The target, bacterial flagellar protein FlaF (possibly one domain of it): MKDDLPDLSVIEEQALVLSQAAIGLDQARAGKRDPHALTTALEANVEVWVAIRALVDDPATTLQPNICDNLRRLSVFVASTTFMHGLNIPDSTLNTLININLQISEGLLEGAKRRG

The starting binder, a 125-residue nanobody: QLQLQESGPGLVKPSETLSLTCTVSGGSVGDLFYDWGWIRQPPGKGLEWIGHINYLEDTYYNPSLENRVTISVDTSKNQFSLKLSSVTAADTAVYYCARSRLDLRFLFVGPVDYRGQGTLVTVSS

Backbone model:
């Protein structure tokens, strides 16, 4: 079914996934930091960045090397800071994770407009 | 308050290796958002970018210098360094250590936003 929906580009889908993960983190932070909600949000965000890392590491990638390097360094940060803190993650670190996702999502959408 | 301080010999003989260290205070060389680098200004000329490094030790060098340049980082001392091999009189310059910020929207490292006072290195017999 998803393969039959040509309306949404791969770039727009990636931007959506990033912003959805950021919204989940923000809702968990604002919603009294319920341990279940926070765990779900942190795991979802890590999964997004694992997928980004796999795309970056794919030998067939068409992304420029500096872009790949910078996405990789962000993925390392997301994984390491999430595992280091777990549920004790500070609000400032949550805000950093949220901001990373939102700014990259914005950049992806900005790039797609210029190509389209 | 962020401070960047260059240190190293002010005089280097031709064909030898120029070696400089930048000590960072008021910030961390391990910061996700920043690259740490070197620029130089030969006498009577403009600034020339040498290269930069991030906390994962990814390095980016000026292609005209890349065969002779090594930039490294030591997070335990909060320092980063420059080695430039096989120097000639053309490498005489004021050398500055510098910081640049990662632009998250476009995923490139922006212009230098902070630099040290600079140190003159003279290549002479």

The site was a helical surface of FlaF, with hydrophobic residues (Ile67, Leu71, Leu74, Phe77, Ile100, Ile104) alongside charged ones (Asp69, Arg73, Glu106, Glu110). The binder's CDR1 and CDR2 loops gathered around target Arg73, while CDR3 reached from Ile67 across to Glu110. Numbering is sequential along each chain and follows no antibody scheme.

All structures and binding outcomes were computed, and none was measured. Each mutant was built on, and compared with, the best design so far, called the current lead.

## Mutant 1: Leu56→Trp

Checked in silico, Leu56→Trp looked like a large downgrade. In CDR2, the leucine had rested against target Arg73 and Val76, whereas the mutant could not be placed reliably on FlaF. The indole ring may have been too bulky for that spot.

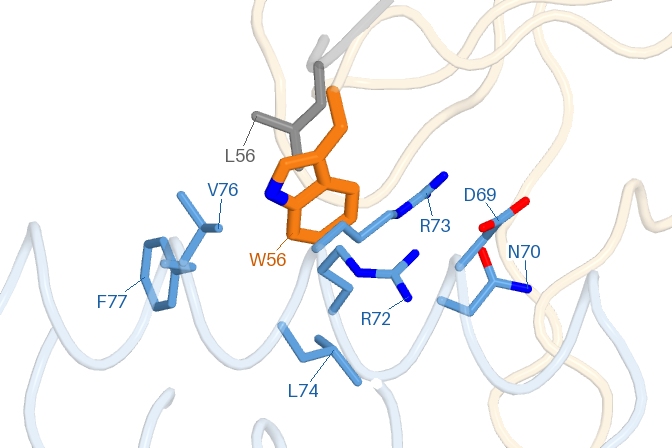
Leu56→Trp laid onto the earlier pose near target Arg73 and Val76, with the old side chain gray, the new one orange and target residues blue. Only one of the repeated predictions is pictured each time, with dashes for its possible hydrogen bonds; a bond that most other predictions lack is treated as absent in the text.

## Mutant 2: Phe108→Gln + Pro111→Gly

For Phe108→Gln + Pro111→Gly, predicted binding was stronger than that of the starting design. In CDR3, Phe108 had grazed target Asn70, and the glutamine lightly touched Asn66, Ile67 and Asn70. Position 111 made no lasting contact before or after. An amide may have suited the nearby asparagines, or glycine may have relaxed the loop, but the effects were not separated. Both substitutions were carried forward.

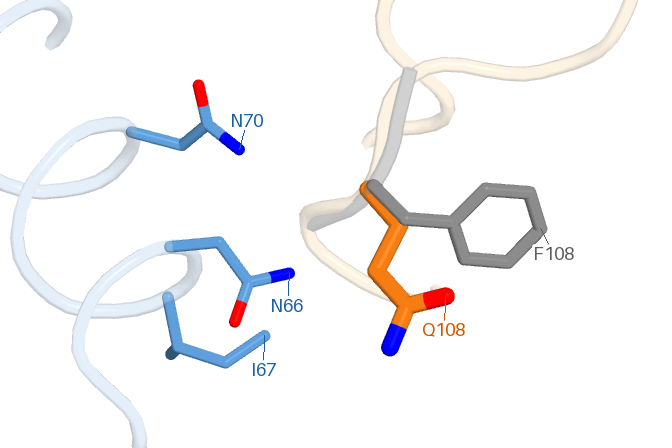
Phe108→Gln beside target Asn66, Ile67 and Asn70.

## Mutant 3: Phe106→Ser

The bottom line on Phe106→Ser was greatly improved predicted binding. In the current lead, this CDR3 phenylalanine only brushed target Ile67 and Arg114, and the serine only brushed Ile67, so the contacts did not explain the gain. Shedding a large, little-used ring perhaps let the loop settle better. This mutant became the current lead.

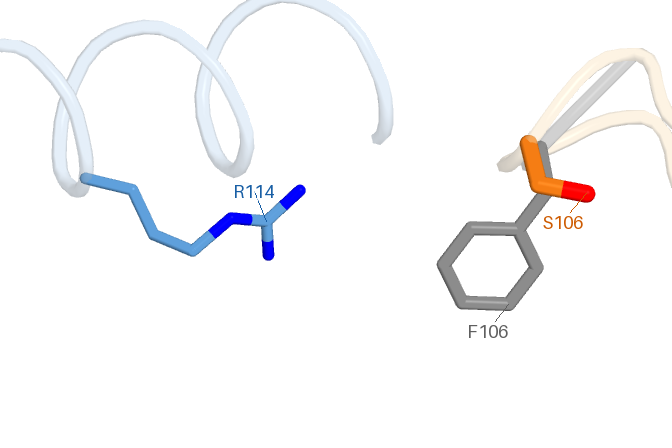
Phe106→Ser shown with target Arg114.

## Mutant 4: Leu56→Tyr + Arg105→Tyr

With Leu56→Tyr + Arg105→Tyr, the binder was predicted to hold the target far less firmly. Tyr56 kept the leucine's contacts with target Arg73 and Val76. In CDR3, Arg105 had hydrogen-bonded to target Gln103 and formed salt bridges with Glu106 and Glu110, while Tyr105 merely lay against the glutamates. Lost charge pairing was a likely cause, although neither substitution was tested alone.

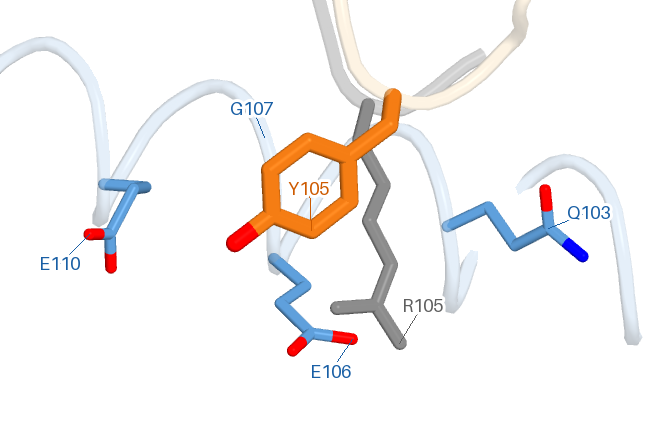
Arg105→Tyr beside target Gln103, Glu106 and Glu110.

## Mutant 5: Asp35→Trp

In silico, Asp35→Trp looked like a severe downgrade. This CDR1 aspartate had formed a salt bridge with target Arg73, and the mutant gave no trustworthy complex. Tryptophan removed the charge and added bulk, either of which could have hurt.

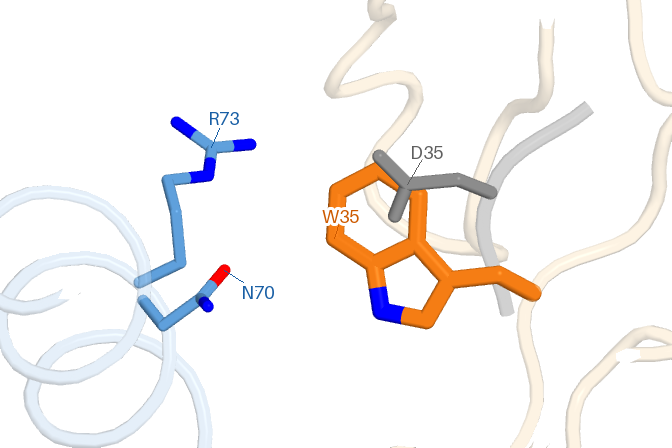
Asp35→Trp near target Asn70 and Arg73.

## Mutant 6: Leu56→Tyr + Gln108→His

The Leu56→Tyr + Gln108→His mutant had weaker modelled binding than the current lead. Tyr56 again met target Arg73 and Val76. His108 kept the glutamine's packing against target Ile67 and added a hydrogen bond to Asn66, but binder Leu32 lost its backbone hydrogen bond to target Arg73. A new bond in one place thus did not guarantee a better interface, and neither substitution could be singled out.

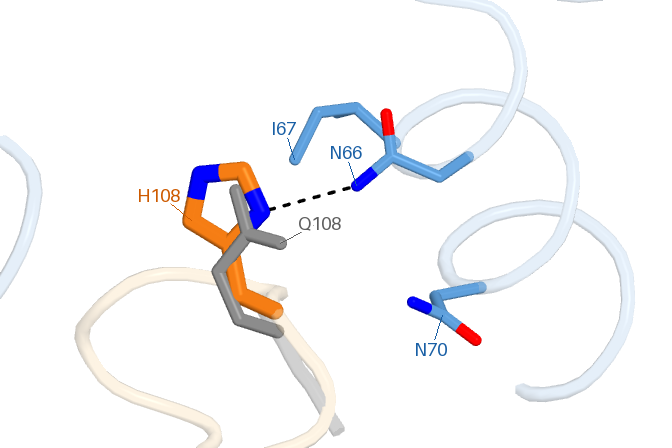
Gln108→His beside target Asn66, Ile67 and Asn70.

## Mutant 7: Leu107→Tyr

The verdict on Leu107→Tyr was much poorer predicted binding. This CDR3 leucine had nestled among target Ile67, Leu71 and Ile104, with a backbone hydrogen bond to Asn70. No dependable pose emerged with tyrosine, whose longer, polar-tipped side chain probably fitted that hydrophobic patch badly.

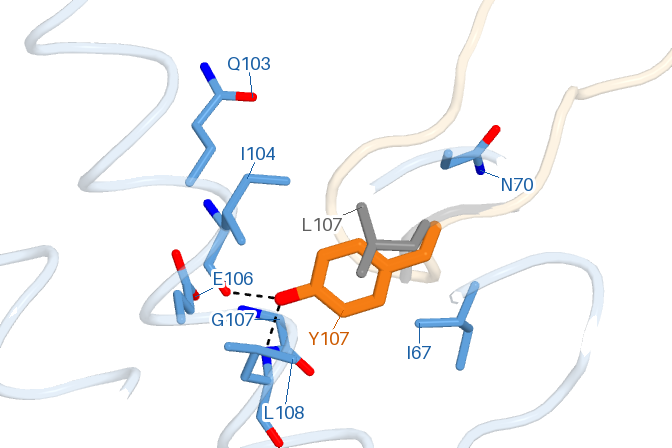
Leu107→Tyr among target Ile67, Asn70 and Ile104.

## Mutant 8: Leu107→Ile

With Leu107→Ile, the modelled binder held the target less firmly. Isoleucine kept the leucine's contacts and also reached target Leu108. Elsewhere, however, binder Phe33 lost its packing against target Thr96 and Ile100, as did binder Asp58 against target Asp69. Branching closer to the backbone may have altered how the whole nanobody sat.

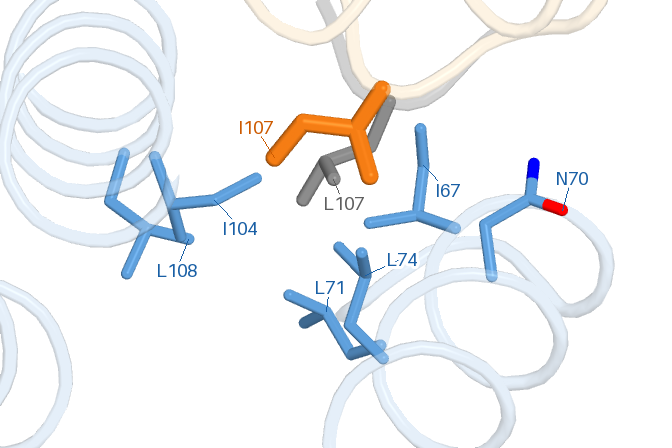
Leu107→Ile among target Ile67, Leu71, Ile104 and Leu108.

## Mutant 9: Asp35→Leu

Checked computationally, Asp35→Leu looked like a large downgrade. Leucine could not replace the salt bridge to target Arg73, and the binder found no convincing placement. Since leucine is much nearer aspartate in size than tryptophan is, lost charge seemed the likelier cause of both results.

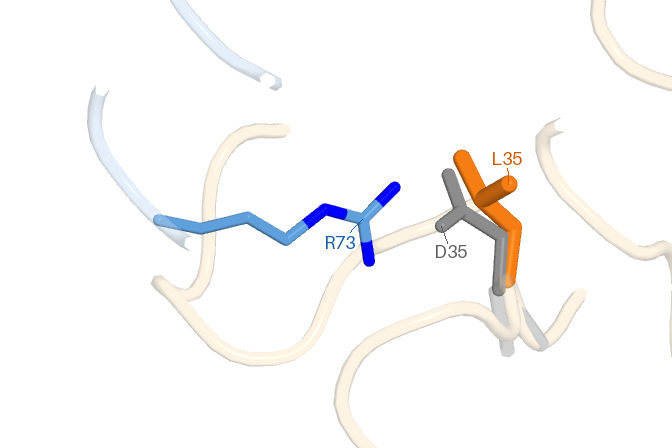
Asp35→Leu laid onto the earlier pose, with target Arg73.

## Mutant 10: Arg105→Tyr + Leu107→Ile

For Arg105→Tyr + Leu107→Ile, computed binding was far weaker than that of the current lead. The original residues had tied CDR3 to the target's glutamates and to the patch around Leu71, and the mutant's pose was too uncertain to interpret. Leu107→Ile alone had cost less, which suggested that replacing Arg105 added to the damage.

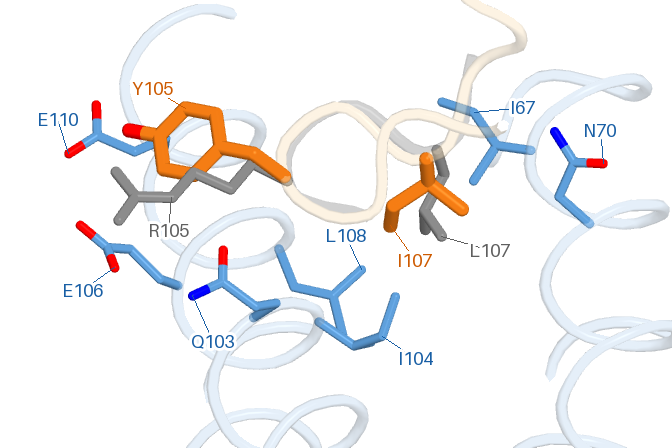
Arg105→Tyr + Leu107→Ile with target Ile67, Ile104, Glu106 and Glu110.

## Mutant 11: Tyr60→Lys + Arg105→Tyr

The bottom line on Tyr60→Lys + Arg105→Tyr was much poorer expected binding. In CDR2, Tyr60 had leaned on target Asn66 and hydrogen-bonded to Asp69. Lysine might in principle have paired with that aspartate, but no reliable complex formed. Because the salt-bridging Arg105 was also replaced, the lysine's own effect stayed unknown.

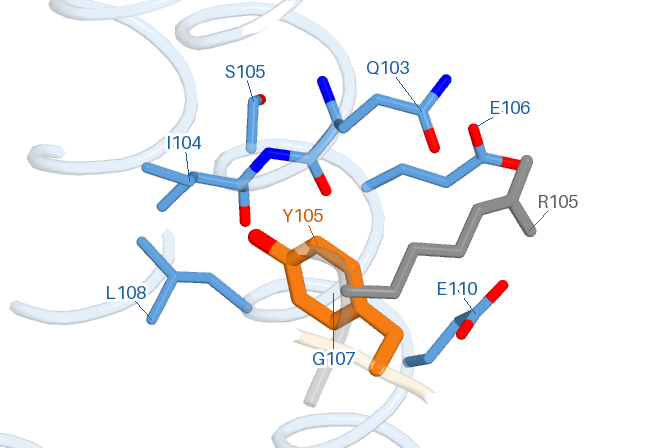
Arg105→Tyr laid onto the earlier pose near target Gln103, Glu106 and Glu110.

## Mutant 12: Leu32→Pro + Asp58→Arg

With Leu32→Pro + Asp58→Arg, the binder was predicted to grip the target far less firmly. In CDR1, Pro32 kept the backbone hydrogen bond to target Arg73 and the contact with Phe77, but lost the leucine's packing against Arg73 and Leu74. In CDR2, Arg58 still touched target Asp69, now without the aspartate's like-charge repulsion. Despite that apparent relief the pose shifted, and this mutant alone could not show which substitution was responsible.

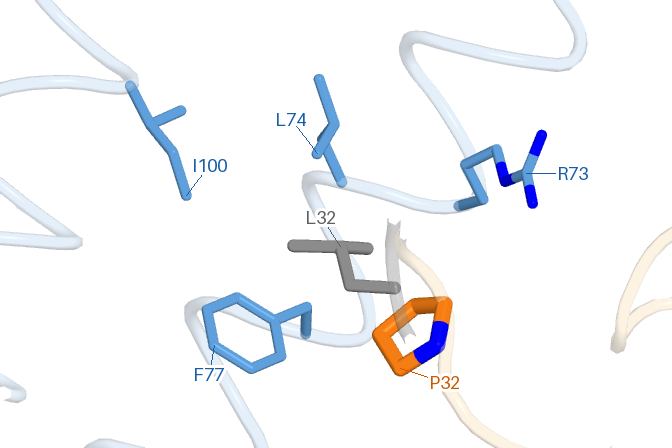
Leu32→Pro near target Arg73, Leu74 and Phe77.

## Mutant 13: Tyr34→Glu

Examined in silico, Tyr34→Glu looked like a downgrade. Both residues at this CDR1 position only skimmed target Arg73, so the new charge earned no salt bridge. Binder Asp58 also lost contact with target Asp69. The tyrosine may have supported the binder's loops, though the local contacts offered no clear explanation.

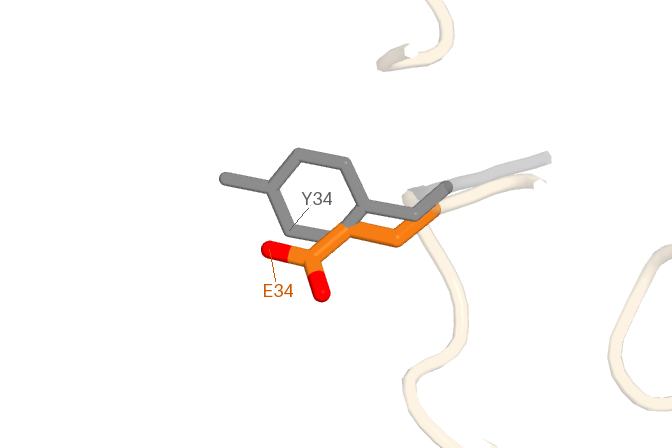
Tyr34→Glu, with no target residue close enough to be drawn.

## Mutant 14: Arg105→Leu + Gln108→Leu

The Arg105→Leu + Gln108→Leu mutant had far weaker predicted binding than the current lead. Arg105 had engaged target Gln103, Glu106 and Glu110, and Gln108 had rested on Ile67. With the leucines, no credible pose was found. Every mutant lacking Arg105 had fared very poorly, which pointed to its charge, although each carried a second substitution.

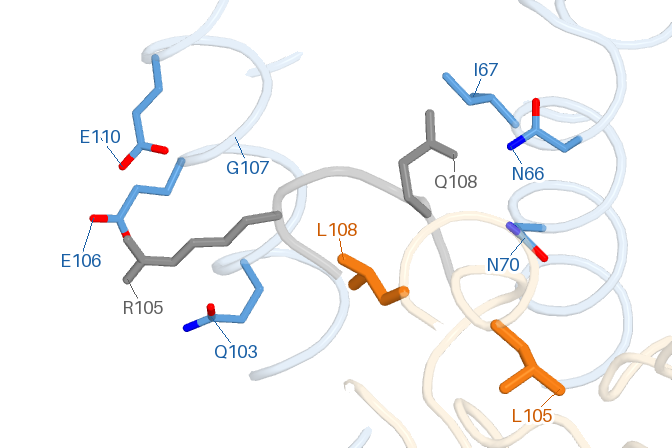
Arg105→Leu + Gln108→Leu laid onto the earlier pose near target Ile67, Gln103, Glu106 and Glu110.

## Mutant 15: Leu32→Pro

The verdict on Leu32→Pro alone was improved predicted binding. Proline again kept the backbone hydrogen bond to target Arg73 and the contact with Phe77, while giving up packing against Arg73 and Leu74. Other binder residues filled in: Phe33 reached target Leu74, and Tyr55 lay against Arg73 and hydrogen-bonded to its backbone. Proline may have stiffened CDR1 in a useful shape, and it was kept. This result implicated Asp58→Arg in the loss seen in mutant 12, at least alongside Pro32.

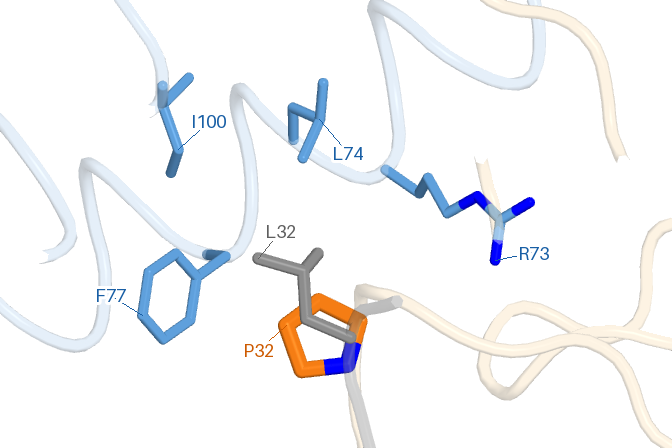
Leu32→Pro with target Arg73, Leu74, Phe77 and Ile100.

## What FlaF wanted from a binder

The best design overall was mutant 15, which carried Leu32→Pro + Phe106→Ser + Phe108→Gln + Pro111→Gly. It ranked far above the start in predicted binding, with a confidently modelled interface.

Its sequence: QLQLQESGPGLVKPSETLSLTCTVSGGSVGDPFYDWGWIRQPPGKGLEWIGHINYLEDTYYNPSLENRVTISVDTSKNQFSLKLSSVTAADTAVYYCARSRLDLRSLQVGGVDYRGQGTLVTVSS

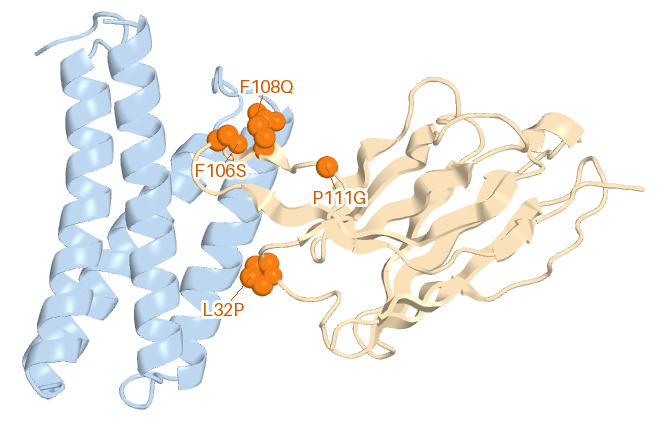
The final complex, with the target pale blue, the binder pale orange and side chains that differ from the start as orange spheres.

The predictions favored matched charges flanking a closely fitted hydrophobic contact. On the binder, that meant acidic Asp35 facing target Arg73, probably basic Arg105 facing Glu106 and Glu110, and Leu107 against Ile67, Leu71 and Ile104. Binder Phe33, Tyr55, Leu56, Leu102 and Leu104 supplied further packing, and Tyr60 a hydrogen bond, though none of these was varied alone. Around that core, the predictions preferred proline at 32, a small serine at 106, and glutamine at 108 together with glycine at 111.

They disfavored uncharged hydrophobic residues at binder position 35, tryptophan at 56, glutamate at 34, and tyrosine or even isoleucine at 107. On the less direct evidence of paired substitutions, they also argued against tyrosine at 56, arginine at 58 and giving up the positive charge at 105.